User: The target is an HMA domain-containing protein from bacteria, possibly just one domain of it: MTEITLSVPEIHCRHCKMSIEWAASAVPGVTRAEVDIPSATVALAFEPPATLGQIVAAIEGEGYAVPAQG

The starting design is a 92-residue minibinder: SNKEFKEALLKKIDEMISMVESMKEELLKKGKDEKEVILIFDFFIDRLRDVKRKVEKISLSDSKALREEREILIQAEKIIEEQFEEILAENN

Where does it sit?

Expert: Binder helices 2 and 3 lie against the target helix running through R14, H15, M18, E21, W22, S25 and A26, with target P28, V30, T31 and E62 nearby. All structures and binding outcomes here come from a prediction model, not from measurement.

User: Quick sanity check on I79L+E86K+E90T: gain, loss, or wash against that parent?

Expert: A large predicted loss, with no reliable placement on the target. In the parent, binder I79 rests against target E21, while binder E86 and E90 form salt bridges with target R14. Removing both acids and putting a positive lysine near that arginine is a plausible cause, though I79L may contribute.

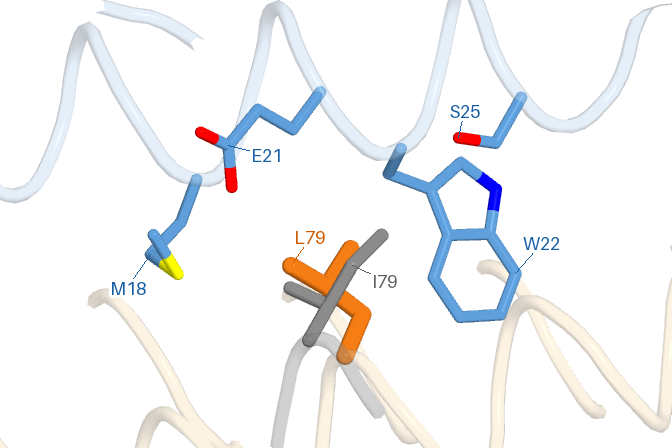
I79L near target M18, E21, W22 and S25; in close-ups, old side chains are gray, new ones orange and target residues blue. Only one of the repeated predictions is pictured each time, with dashes for its possible hydrogen bonds; the text goes by what most predictions agree on, which may be fewer bonds.

User: Would you keep the E68K+I72N+Q83N mutant or drop it?

Expert: Drop it; predicted binding suffers badly. On helix 3, K68 still meets target P28, but polar N72 only grazes target A26, where isoleucine sat snugly. The shorter N83 keeps target R14 and loses M18. Binder Q75 also loses its hydrogen bonds to the backbone of target S25 and V30, suggesting that this helix sits less closely.

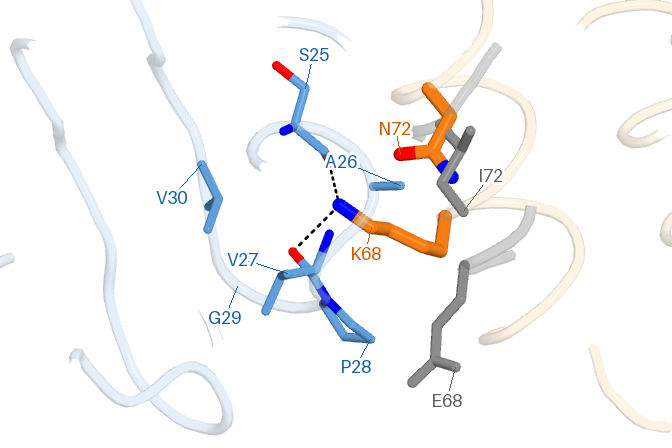
E68K and I72N beside target S25, A26, P28 and V30.

User: Does E36D+R47F+Q83H leave binding intact?

Expert: No, it is predicted to impair binding severely, and the pose becomes uncertain. The parent's E36 pairs with target R14, its R47 with target E62, and its Q83 touches target R14 and M18. Aspartate has less reach and phenylalanine has no charge, so both salt bridges may be at risk.

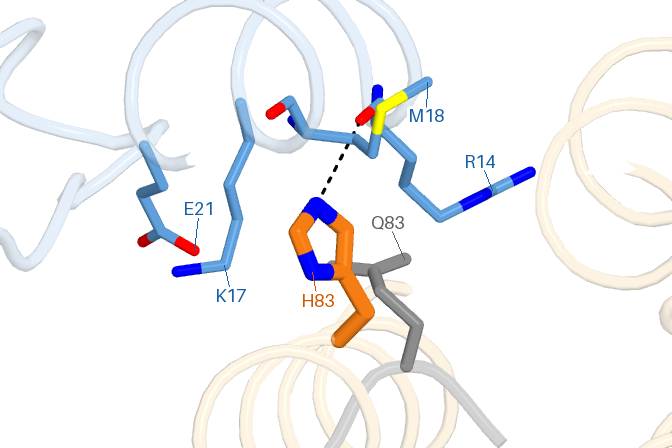
Q83H among target R14, K17, M18 and E21.

User: Tag R47Q+A76L+E86S with one of: better, worse, tie.

Expert: Much worse in the prediction, with no dependable pose. Binder R47 and A76 both touch target W22 in the parent. Neutral side chains at 47 and 86 cannot form the salt bridges to target E62 and R14, which may explain the loss; leucine's own effect is unknown.

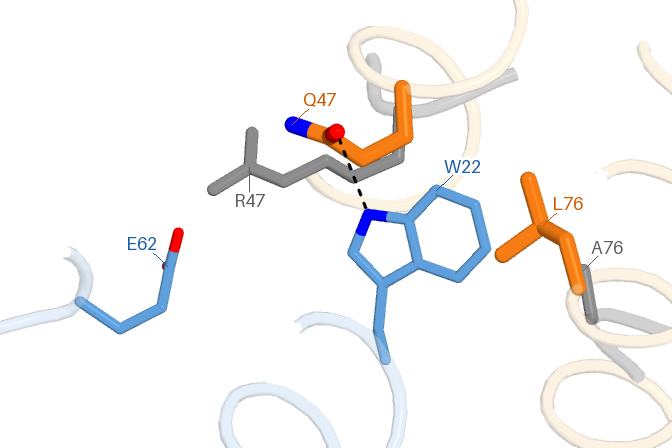
R47Q and A76L with target W22 and E62.

User: Up, down, or flat: how does F43L+F44Y affect binding?

Expert: Down, as modelled. Binder F43 spans target M18, S19 and W22, whereas L43 reaches only H15 and M18. Y44 keeps the old contacts with M18 and W22. Elsewhere, binder I40 loses M18 and Q75 loses its backbone hydrogen bonds. The broad ring at 43 probably covers this nonpolar patch better, although tyrosine's added hydroxyl could also matter.

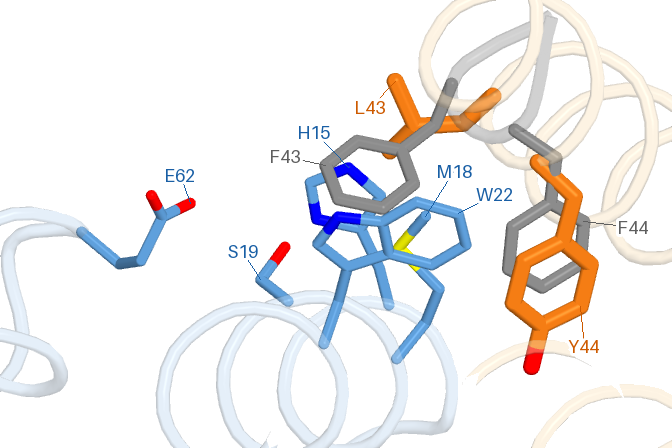
F43L and F44Y facing target H15, M18, S19 and W22.

User: Is L48Y+E90A a gain, a loss, or a wash?

Expert: A predicted loss. Y48 touches target W22 as leucine did, but binder I80 loses that tryptophan, perhaps because the larger ring alters the fit. In the loop after helix 3, A90 gives up the salt bridge to target R14 and makes no lasting contact.

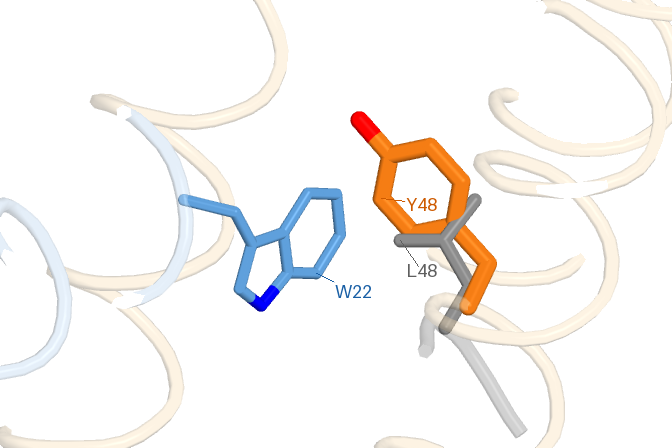
L48Y next to target W22.

User: Keep or drop E36Y+I72T?

Expert: Drop it; computed binding falls sharply and no trustworthy pose emerges. Tyrosine cannot reproduce binder E36's charge pairing with target R14, and threonine offers target A26 less nonpolar surface than I72 does. Either could be responsible.

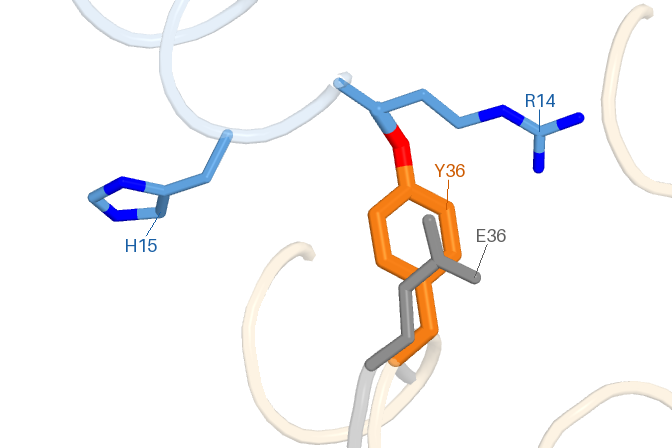
E36Y beside target R14 and H15.

User: Does binding survive E36Y+I79Y+E90W?

Expert: No, the model predicts severe impairment and cannot settle on a pose. Aromatic rings replace binder E36 and E90, both partners of target R14, and another replaces the compact I79 against target E21. Lost charge pairing and added bulk are both reasonable suspects.

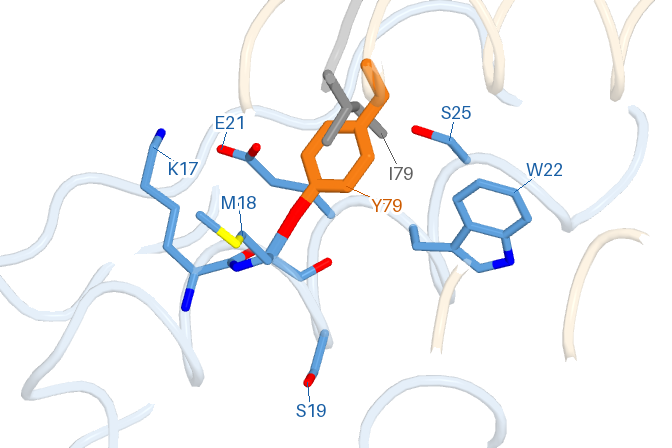
I79Y near target K17, M18, E21, W22 and S25.

User: Better, worse, or tie for L39Q+Q75W+A76M?

Expert: Far worse by prediction, with the placement unresolved. In the parent, L39 lies against target H15, Q75 hydrogen-bonds to the backbone of target S25 and V30, and A76 touches target W22. The mutant makes 39 polar and enlarges two neighbors on helix 3, which might crowd the interface.

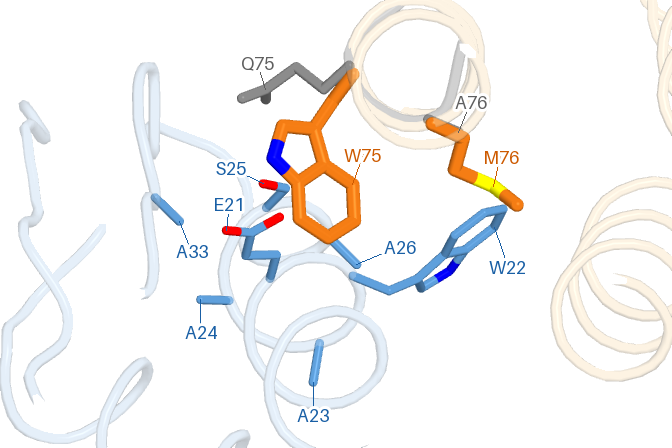
Q75W and A76M, overlaid on the parent's pose, near target E21, W22, S25 and A26.

User: Does L48K+E86D+E90Y send binding up, down, or leave it flat?

Expert: Steeply down in the model, which finds no convincing pose. Lysine puts a charge where binder L48 meets the ring of target W22. Of the acids paired with target R14, E86 is shortened and E90 removed. Any of these could contribute.

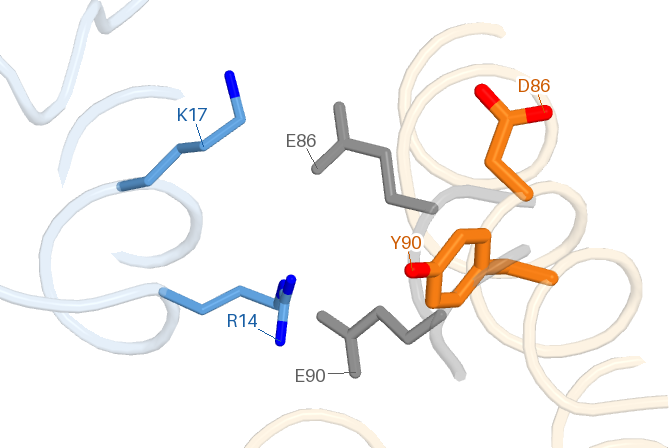
E86D and E90Y, overlaid on the parent's pose, with target R14 and K17.

User: Quick check on E68M+I72N+Q83D: gain, loss, or wash?

Expert: A predicted loss. M68 retains target P28, but N72 again only brushes S25 and A26, and binder Q75 loses its hydrogen bond to S25. D83 gives up Q83's contact with target R14 and scarcely reaches K17 and M18. Aspartate seems too short to use the positive charges nearby.

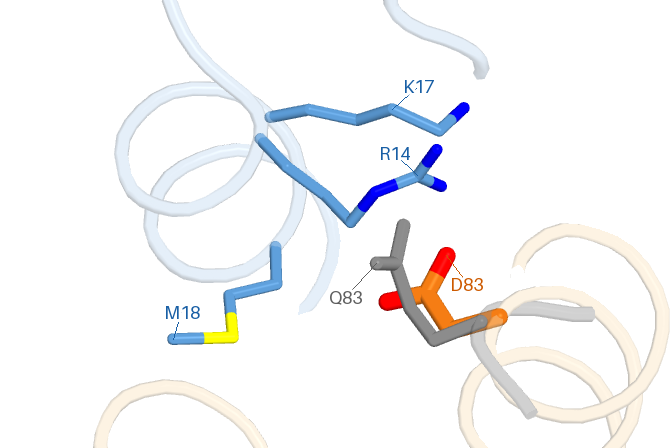
Q83D near target R14, K17 and M18.

User: Would you keep or drop A76Q+K78R?

Expert: Keep it; predicted binding improves greatly, and this becomes the parent. Q76 touches target W22 as alanine did, and R78 lightly brushes target T31, where lysine had no steady contact. Binder I79 gains W22, while Q75 loses its hydrogen bond to S25. Fuller coverage of the tryptophan may help, but these small shifts don't fully explain so large a gain, and neither substitution is tested alone.

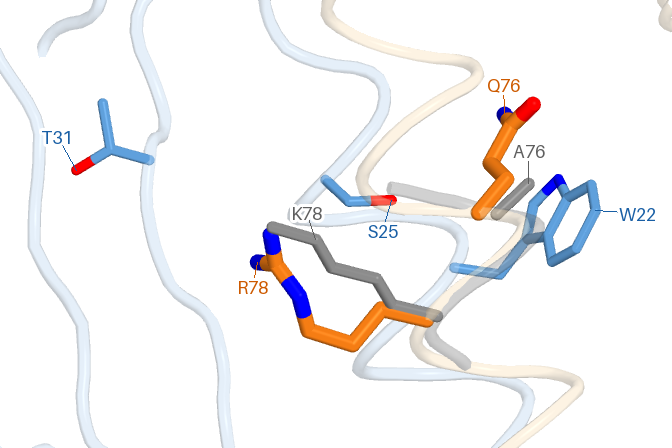
A76Q and K78R with target W22, S25 and T31.

User: Does Q76M+I79H+I87E leave binding intact?

Expert: No, predicted binding drops heavily and the pose is in doubt. The parent's Q76 and I79 both contact target W22, I79 also meets E21, and I87 leans on target R14. The mutant removes the amide at 76 and makes both isoleucine positions polar, which may disrupt the fit along helix 3.

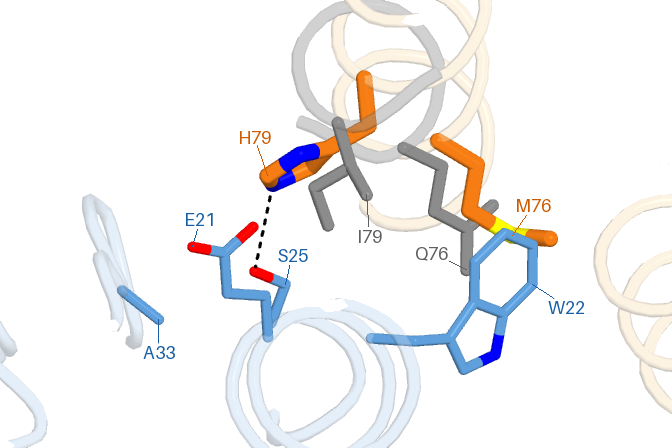
Q76M and I79H near target E21, W22 and S25.

User: Tag I40M+R47K+Q83E as better, worse, or tie.

Expert: Much worse, according to the model. M40 keeps target R14 and M18, K47 keeps W22, and E83 gains a salt bridge to R14 and contact with M18. However, binder E36 trades its R14 salt bridge for a backbone hydrogen bond, L39 loses target H15, and I79 loses W22. A new salt bridge evidently doesn't guarantee a better overall prediction.

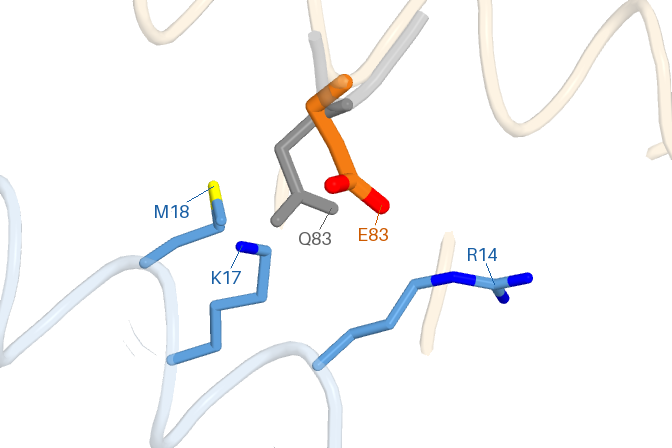
Q83E beside target R14, K17 and M18.

User: Up, down, or flat for I40M+I74K+Q75L?

Expert: Up in the prediction, so this is the new parent. M40 retains isoleucine's contacts with target R14 and M18, and position 74 has no steady target contact before or after. L75 keeps target S25 and T31 and adds nonpolar contact with V30. That makes leucine a plausible contributor, though it isn't isolated.

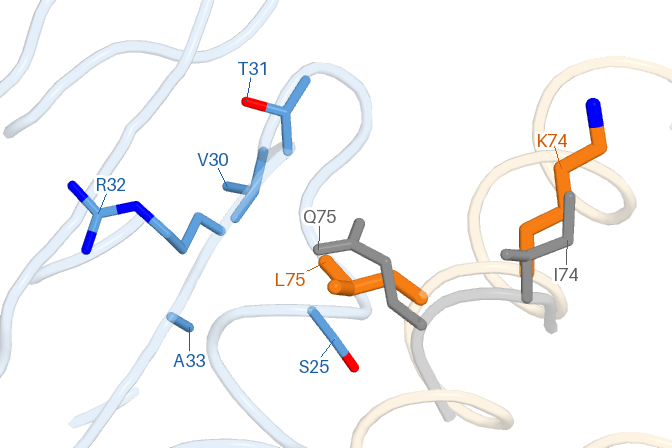
I74K and Q75L near target S25, V30, T31 and R32.

User: Gain, loss, or wash with M40L+L48F+R78F?

Expert: A modelled loss. L40 still meets target R14 and M18, and F48 still meets W22. F78 loses arginine's faint touch on target T31, while binder L75 gains target R32 and binder E82 moves clear of the like-charged target E21. These contacts don't explain the decline.

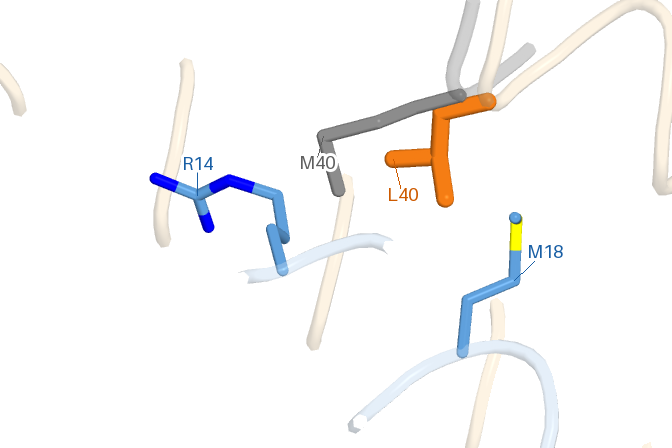
M40L against target R14 and M18.

User: Would you keep the L39M+Q83E+I87V mutant or drop it?

Expert: Keep it; binding is predicted to improve, and it becomes the parent. M39 holds target H15 and adds M18. Where Q83 only skimmed the surface, E83 forms salt bridges with target R14 and K17 and lies against M18, although it nears the negative E21. V87 loosens isoleucine's contact with R14, and binder E82 is no longer close to E21.

Glutamate's reach appears to suit 83, but its effect may depend on the other substitutions. Both I40M and Q83E are now carried forward, which casts suspicion on R47K in their earlier combination, although that parent was different.

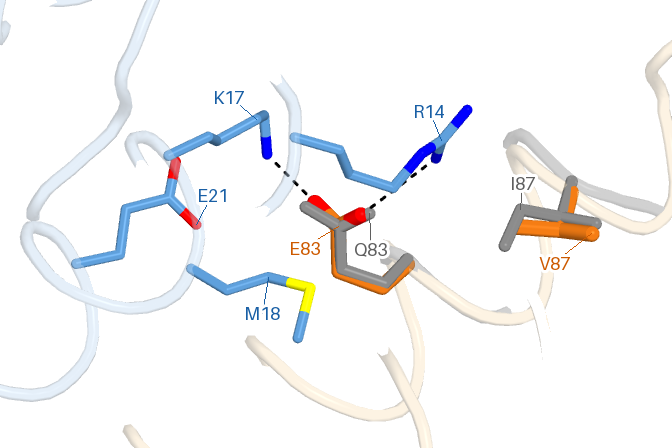
Q83E and I87V with target R14, K17, M18 and E21.

User: Is binding intact after M40L+I79T+E90D?

Expert: No, it is predicted to weaken greatly. L40 keeps target R14 and M18, and D90 keeps the R14 salt bridge, but T79 has only a slight touch on target E21. Binder Q76 loses a hydrogen bond to target S25 that this parent has, and E83 loses its K17 salt bridge and M18 contact. Helix 3 may be seated less well.

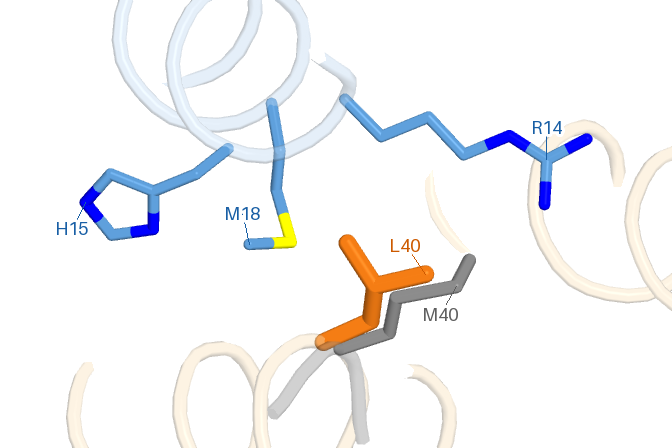
M40L near target R14, H15 and M18.

User: Better, worse, or tie: I79V+E90Q?

Expert: Far worse in the prediction, although both changes look mild. V79 still meets target E21, but neutral Q90 loses the salt bridge and only brushes target R14. Binder Q76 again loses its S25 hydrogen bond, while I72 gains target P28. The missing charge, the smaller side chain at 79, or both may be responsible.

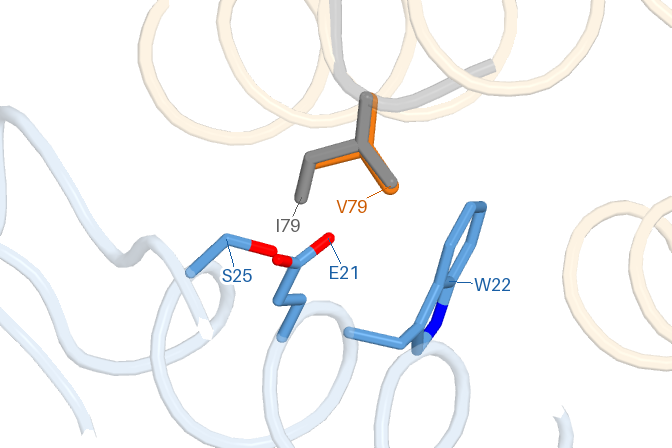
I79V beside target E21, W22 and S25.

User: Which design comes out best overall?

Expert: The one carrying L39M+I40M+I74K+Q75L+A76Q+K78R+Q83E+I87V. It is predicted to bind far better than the start, with a confidently modelled interface.

Its sequence is: SNKEFKEALLKKIDEMISMVESMKEELLKKGKDEKEVIMMFDFFIDRLRDVKRKVEKISLSDSKALREEREILKLQERIIEEEFEEVLAENN

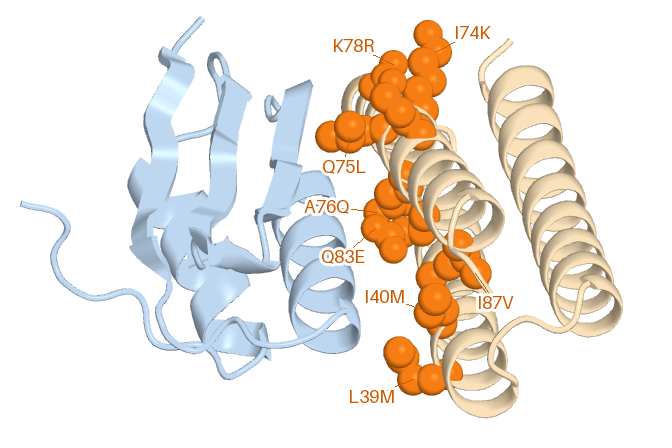
The whole final complex, with the target pale blue, the binder pale orange and side chains that differ from the start as orange spheres.

User: So what does this target want from a binder?

Expert: The predictions favor glutamates at binder 36, 83, 86 and 90 around target R14, with E83 also reaching K17. They favor nonpolar cover for target H15, M18 and W22 from binder M39, M40, F43, F44, L48 and I80. Binder R47 lies against W22 and pairs with target E62, while Q76 touches W22 and hydrogen-bonds to S25. Along helix 3, aliphatic side chains suit the surface: I72 against target A26, L75 against S25, V30 and T31, and I79 against E21.

The predictions argue against shortening or neutralizing those glutamates, making 72 polar, putting a ring or charge at 48, and replacing R47 or I79, even conservatively. Every mutant changes several positions, so these preferences are inferred from combinations.